# Side-chain replacements in a minibinder against a YecA family protein

The starting design was a helical minibinder of 93 residues, modelled with its fourth and fifth helices lying against a YecA family protein from Betaproteobacteria.

Target sequence: MAPPSLTPLSDADIQQLESQLDALPEPLQPLDISALDGYLCGVLLQPRRVAAEKWQRFVVDVDGQPAPGGPALNELQALVLRRHAEIDAAIAQRAWFDPWVYQLDDADDPSESLLPWVAGFAAAMDHFPALMDLDAPELVEPLALVYMHFPPEDLEDADALLEVIETLEPPADLPEAVQDLVRALMLMADVTRPRAPAPRLAQRPAPRRGPPRRLGGGPRGR

Starting design: MTEQDRKDIEELEQDPDVAALFAELQKPKIDSATLAKKLGKAFDKVVGDKELTKKLFKIAGLYIRQTEDEAERRRHLLYLYLADLLARKRKYQ

Computed backbone of the complex, before any changes:
Amino acid sequence: MAPPSLTPLSDADIQQLESQLDALPEPLQPLDISALDGYLCGVLLQPRRVAAEKWQRFVVDVDGQPAPGGPALNELQALVLRRHAEIDAAIAQRAWFDPWVYQLDDADDPSESLLPWVAGFAAAMDHFPALMDLDAPELVEPLALVYMHFPPEDLEDADALLEVIETLEPPADLPEAVQDLVRALMLMADVTRPRAPAPRLAQRPAPRRGPPRRLGGGPRGR
Amino acid sequence: MTEQDRKDIEELEQDPDVAALFAELQKPKIDSATLAKKLGKAFDKVVGDKELTKKLFKIAGLYIRQTEDEAERRRHLLYLYLADLLARKRKYQ
């Protein structure tokens, strides 16, 4: 099989992927588009690379039940692998990427928009516990920047994490929250995917900052 | 569960889709696909009322947190988060 393209998914590709996830037959419970993106980030931050056959099963069903084979599943998996490769490259380079987060016009705070993304990240930690099992002090603050968007009653065994969350200044808006998320992922990568010693050319540009990528906003079935 | 929570349950159960969700959440064995579907229907019914939506989120969460199995509880919390968000997306975006 040819390696996945590093070309970012277009808006049309993202809409196609979302539609294909939604079209998976009952009783499958696939990740939504935003939770998928958080999940891929969590998988890619594991200290040992998770093989594609191990993580792909949880995209199409939260319990890992198989989806029907065929051209539609092949297309879905190809789009997921392209996004996985895009995030993998961005993390390796410590470069900005646009997380797939919803933009809710009626949200009271950014956490409401980010909750599915963070839940997808958490699902990766549940299925692949190696990152959390490191129990590294350097991971507490970046994990707090992600998990601060969860209701605190839904965090388990998290006293150190909750303590740090309480010290964090809440982001002012969704763009700031997204910047904090991407920064947190890169800080985690410094622990779980350390870079090779920097060459004499290590003067790199600051990571790009941009607005979050907009996920569709209209009612389903327009 | 507080006295206010019980009053909130009584208010919410006036809608038959919410009542069906609460009945499902009280079963000794919950089918995950059925729960996800009933969550979606219930949140669609309340999404026009922000305060009622917050009450539903809180009460459904209280039921789900009673689940002893950790993996099952986390899965059902994910369904709750998605049901709320997707209903709002369908209504307002």

Helix 5 supplied most of the interface, setting Y81, L82 and L85 against a largely nonpolar surface around the target's L115 and P116. Around them, lysines and arginines of the binder paired with acidic target residues. All structures and outcomes here were computed rather than measured, so effects on binding are at best plausible estimates.

## 1. Positions 65 and 74

The first mutant combined R to M at position 65 with R to H at position 74 and ranked far lower than the start. R65 had formed salt bridges with target E153 and D154, and R74 with target D126. The mutant could not be placed reliably, perhaps because neither replacement offered a dependable positive charge.

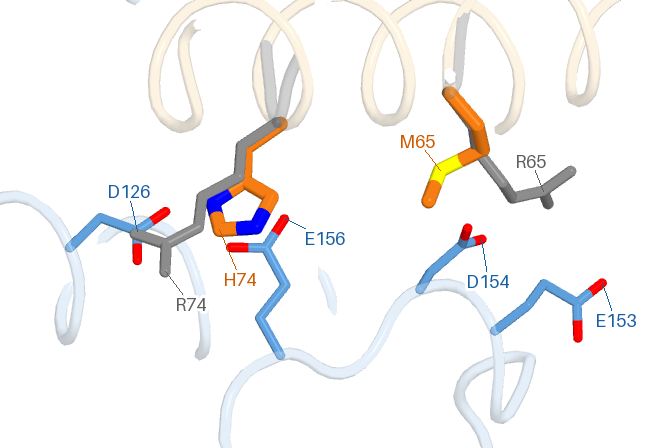
R to M at 65 and R to H at 74, overlaid on the earlier pose, with old side chains gray, new ones orange and target D126, E153 and D154 blue. These views use one predicted model apiece and draw its polar contacts as dashes; the text goes by what most predictions agree on, which may be fewer bonds.

## 2. Positions 74 and 93

R to A at position 74, with Q to M at position 93, gave a large predicted loss. Alanine could not pair with target D126, nor could methionine reproduce the hydrogen bond to the backbone of target Q103. No trustworthy complex emerged to show which mattered more.

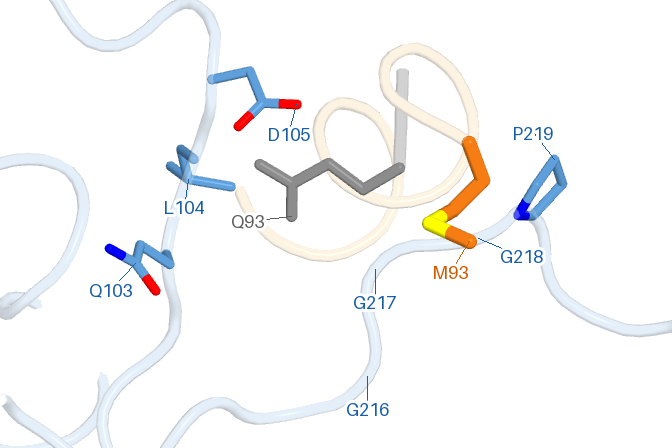
Q to M at 93, overlaid on the earlier pose near target Q103 and L104.

## 3. Positions 82 and 85

L to Q at position 82 and L to Y at position 85 were strongly favored by the calculation, and this mutant became the current lead. Y85 kept leucine's contacts with target L104 and P116, reached S34 and S113, and hydrogen-bonded to the backbone of Y102. A ring with a polar tip plausibly suited this partly polar site. Binder Q82 stayed against target D32 but left P116, while binder A36, F57 and L78 gained contacts and Q93 lost its hydrogen bond. Neither replacement was tested alone.

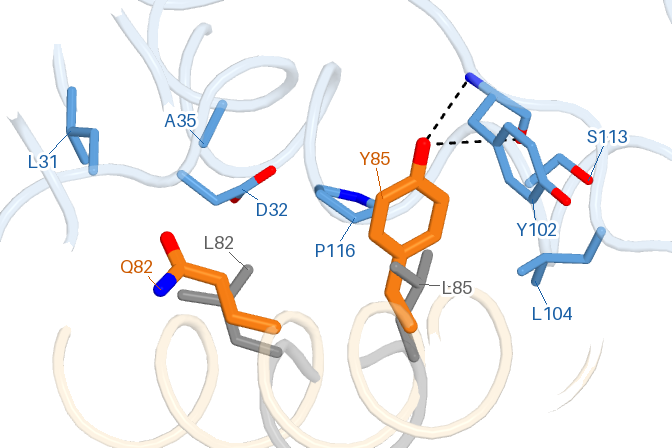
L to Q at 82 and L to Y at 85, among target D32, Y102, L104 and P116.

## 4. Positions 74 and 92

With R to A at position 74 and Y to R at position 92, the mutant ranked far below the current lead. The salt bridge to target D126 vanished, and binder R92 found no lasting partner where tyrosine had rested on target D105 and D106. Positive charge apparently helped only where suitably placed.

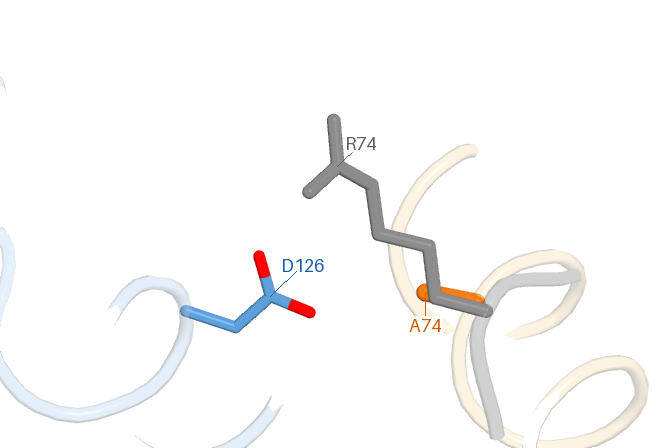
R to A at 74, opposite target D126.

## 5. Positions 65 and 74

Replacing R with K at position 65 and R with L at position 74 was heavily disfavored. No reliable binding geometry was found. Lysine preserved the charge that had faced target D154, so suspicion fell on the missing partner for target D126, although lysine's shorter reach may also have mattered.

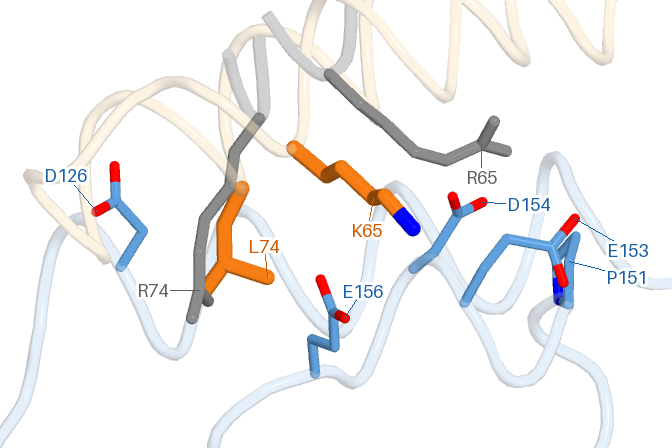
R to K at 65 and R to L at 74, with target D126, E153 and D154.

## 6. Positions 81 and 93

Y to L at position 81 and Q to R at position 93 brought a large predicted loss, and the binder's placement became uncertain. Y81 had lain against target L115, A119, F150 and P151 while hydrogen-bonding to D154, a double role that leucine could not fill. Altering binder Q93, beside target Y102, may have contributed.

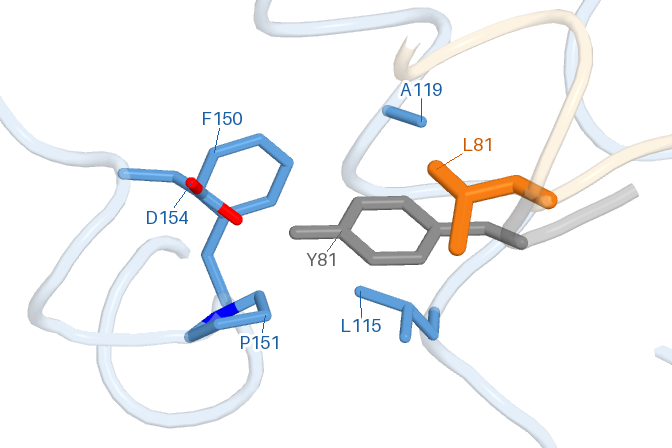
Y to L at 81, amid target L115, F150, P151 and D154.

## 7. Positions 33 and 86

A to E at position 33 plus L to R at position 86 left the ranking essentially unchanged, and neither was kept. R86 made salt bridges to target D22 and D32, whereas binder E33 approached the like charge of target E26. Attraction and repulsion may have cancelled.

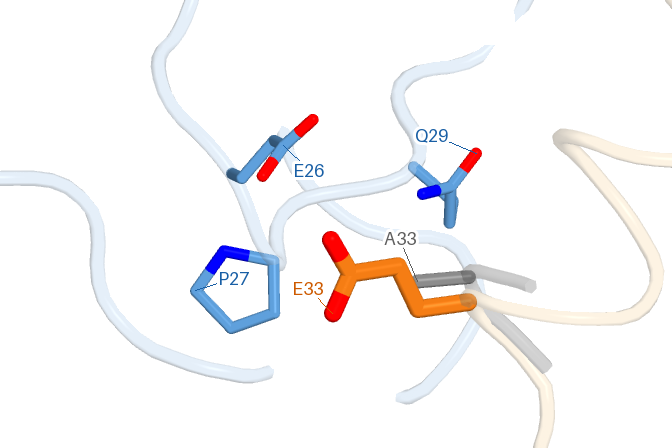
A to E at 33, near target E26 and P27.

## 8. Positions 77 and 85

The mutant carrying L to F at position 77 and Y to E at position 85 ranked far lower. F77 still met target D154, but binder E85 lost contact with target S34, L104 and S113, along with the hydrogen bond to Y102. A carboxylate was probably a poor substitute for a ring on so acidic a target.

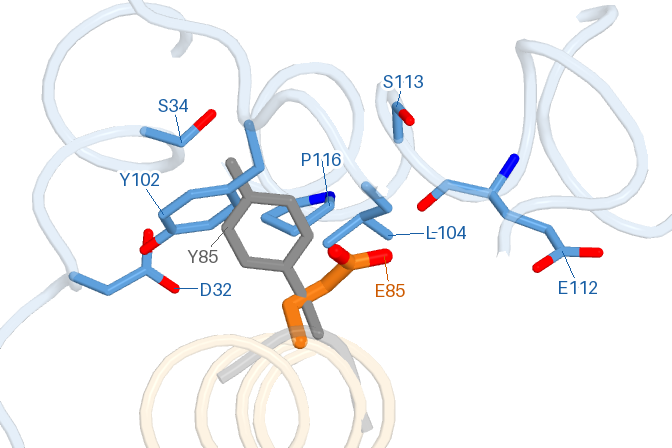
Y to E at 85, with target S34, Y102, L104 and S113.

## 9. Positions 50 and 88

K to A at position 50, together with R to M at position 88, was strongly disfavored. Salt bridges to target D106, D108 and E112 disappeared, and binder Y85 lost its hydrogen bond. The basic side chains may jointly have anchored this end of the interface.

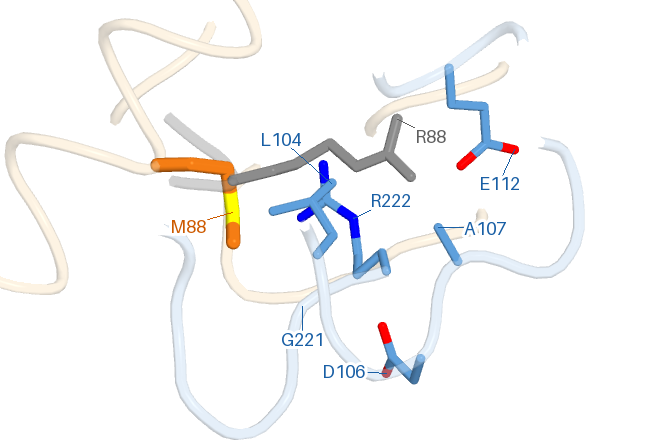
R to M at 88, beside target L104, D106 and E112.

## 10. Positions 86 and 92

L to Q at position 86 and Y to Q at position 92 produced a predicted gain, and both entered the current lead. Q86 added a hydrogen bond to target D32, which leucine had merely touched. Binder Q92 hydrogen-bonded to target Y102 and D105 and to the backbone of Q103 and D105. Amides both donate and accept hydrogen bonds, which likely suited these loops, though the credit could not be divided.

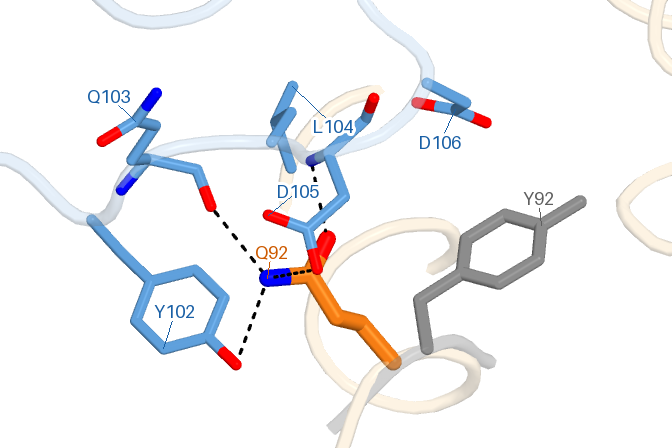
Y to Q at 92, along target residues Y102 to D106.

## 11. Positions 33 and 77

A to I at position 33 with L to V at position 77 ranked about level with the current lead and was set aside. The new side chains met the same target residues, P27 and D154 respectively, suggesting some latitude in size.

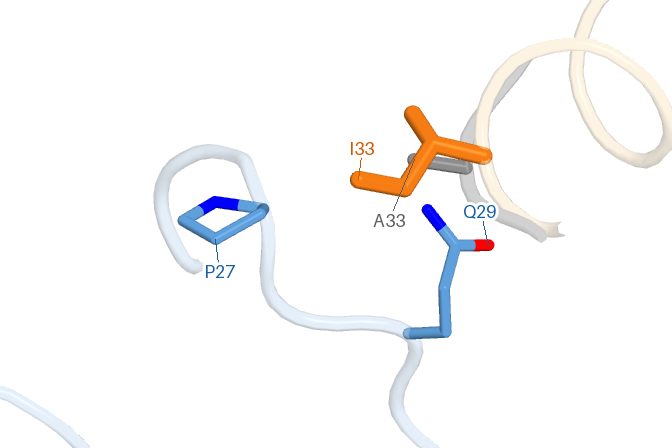
A to I at 33, next to target P27 and Q29.

## 12. Positions 54 and 81

K to H at position 54 and Y to M at position 81 resulted in a predicted loss. H54 gave up the salt bridge to target D108. Binder M81 still touched target L115, F150 and P151 but lost A119 and the hydrogen bond to D154, so it seemed to replace tyrosine only in part.

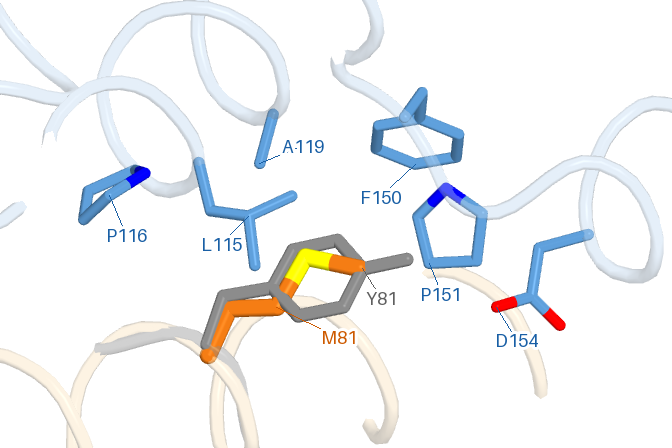
Y to M at 81, among target L115, A119, F150 and D154.

## 13. Positions 54 and 86

Changing K to N at position 54 and Q to R at position 86 made no appreciable difference, and the current lead stood. N54 traded a salt bridge for a hydrogen bond at target D108, while binder R86 made the reverse trade at target D32. Both acids stayed engaged, which may explain the tie.

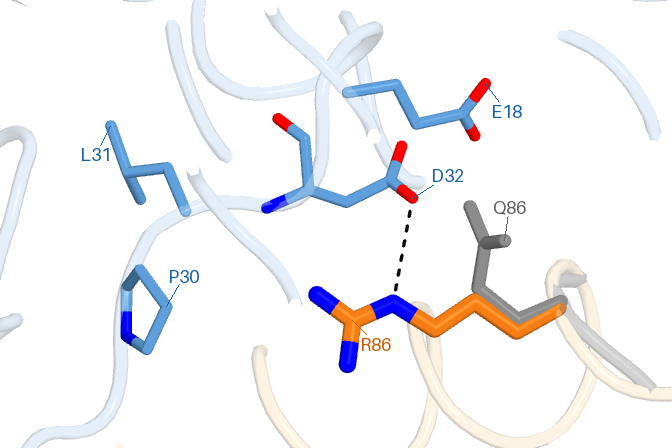
Q to R at 86, near target E18 and D32.

## 14. Positions 82 and 85

Q to F at position 82 and Y to F at position 85 were neither favored nor disfavored, and were not retained. Both positions lost hydrogen bonds to the target backbone, but F82 gained contacts with target L31, A35 and P116, and binder F85 preserved most of the ring packing. Either the hydroxyl was dispensable or the added nonpolar contact compensated.

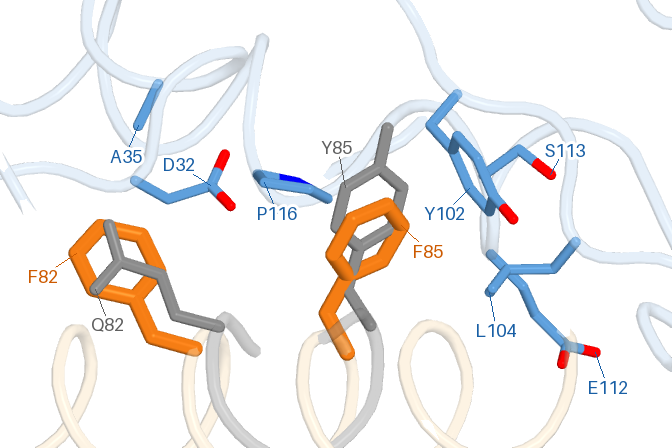
Q to F at 82 and Y to F at 85, with target D32, A35, Y102 and P116.

## 15. Positions 78 and 85

Pairing L to F at position 78 with Y to E at position 85 lowered the ranking. Although F78 additionally reached target L31 and A35, binder E85 lost target S34, S113 and the hydrogen bond to Y102. Binder Q82 and Q86 also stopped hydrogen-bonding to target D32. As in mutant 8, exchanging the ring for an acid was the likelier cause.

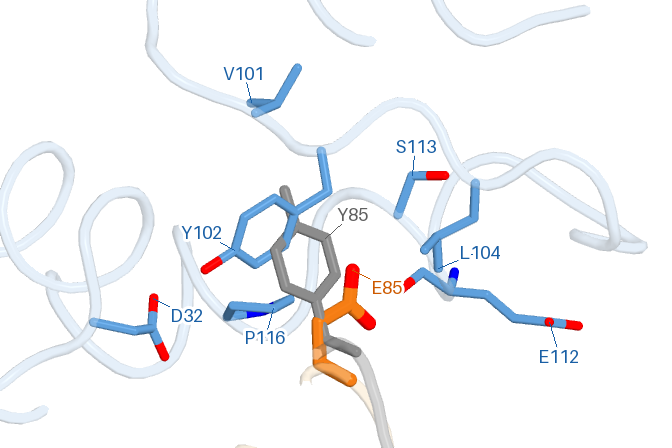
Y to E at 85, amid target Y102, L104, E112 and P116.

## 16. Positions 88 and 92

R to H at position 88 and Q to H at position 92 were disfavored by the calculation. Shorter and mostly neutral, H88 lacked the salt bridges to target D106 and E112. Binder H92 exchanged the glutamine's hydrogen bonds for contacts with target G217, G218 and P219, apparently too little compensation.

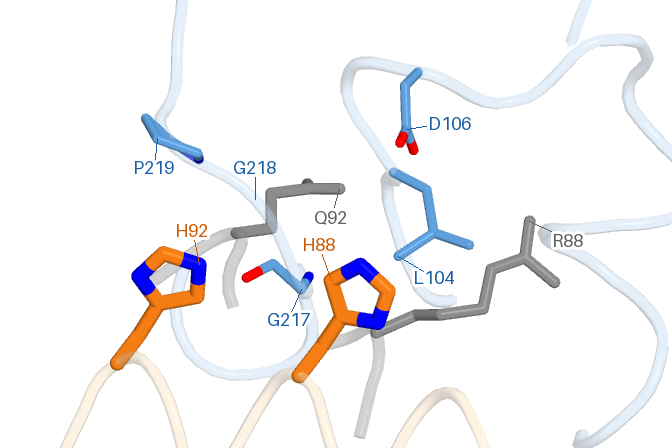
R to H at 88 and Q to H at 92, with the old binder overlaid on the new pose near target L104, D106 and G217.

## 17. Positions 50 and 60

K to P at position 50, with A to V at position 60, ranked much like the current lead and was not adopted. P50 lost the links to target D106 and D108, and binder position 60 remained without a regular partner. This tolerance suggested that the loss in mutant 9 owed more to replacing R88.

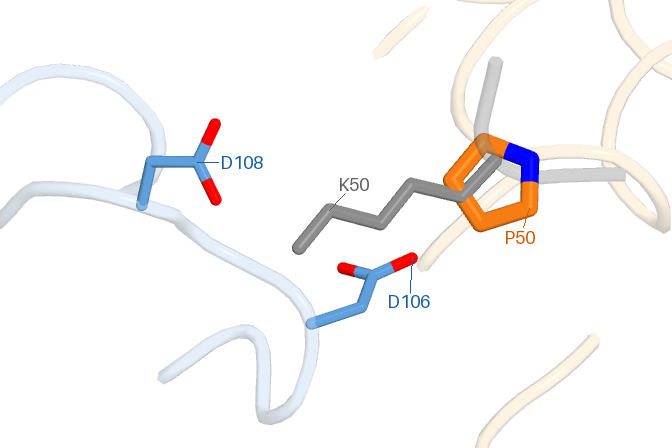
K to P at 50, opposite target D106 and D108.

## 18. Positions 14 and 32

Q to K at position 14 and S to T at position 32 yielded neither a predicted gain nor a loss, leaving the current lead in place. Neither original residue had engaged the target consistently; K14 did not either, and T32 only grazed target Q29 and D63.

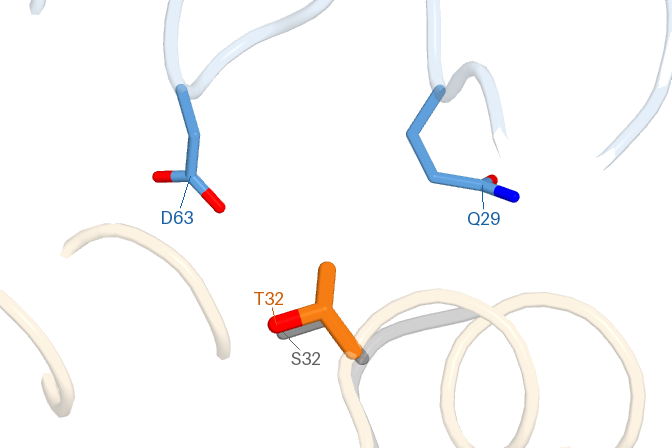
S to T at 32, near target Q29 and D63.

## What the predictions favor

Mutant 10 was the best design overall and ranked far above the start. It carried L to Q at positions 82 and 86, L to Y at position 85 and Y to Q at position 92.

Final design: MTEQDRKDIEELEQDPDVAALFAELQKPKIDSATLAKKLGKAFDKVVGDKELTKKLFKIAGLYIRQTEDEAERRRHLLYLYQADYQARKRKQQ

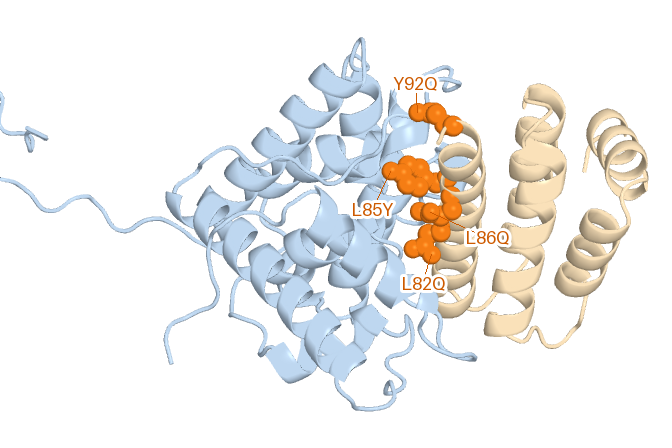
The whole final complex, with the target pale blue, the binder pale orange and side chains that differ from the start as orange spheres.

The predictions favor an aromatic centre on binder helix 5: tyrosine at 81, bridging the target's nonpolar patch and D154, and tyrosine at 85, or phenylalanine when 82 is also phenylalanine. Nearby, they favor polar partners for the target's loops, with glutamine at 82, 86 and 92, and arginine tolerated at 86.

They also favor keeping arginine at 74, facing target D126, and at 88, facing target D106 and E112. Every mutant lacking either ranked lower, although each carried a second replacement. Binder R65 was only ever replaced alongside R74, so its importance remains unresolved, whereas positions 33, 50, 54 and 77 each accepted some change. The replacements to avoid are those that remove the arginines at 74 or 88, put an aliphatic side chain at 81, or introduce glutamate at 85.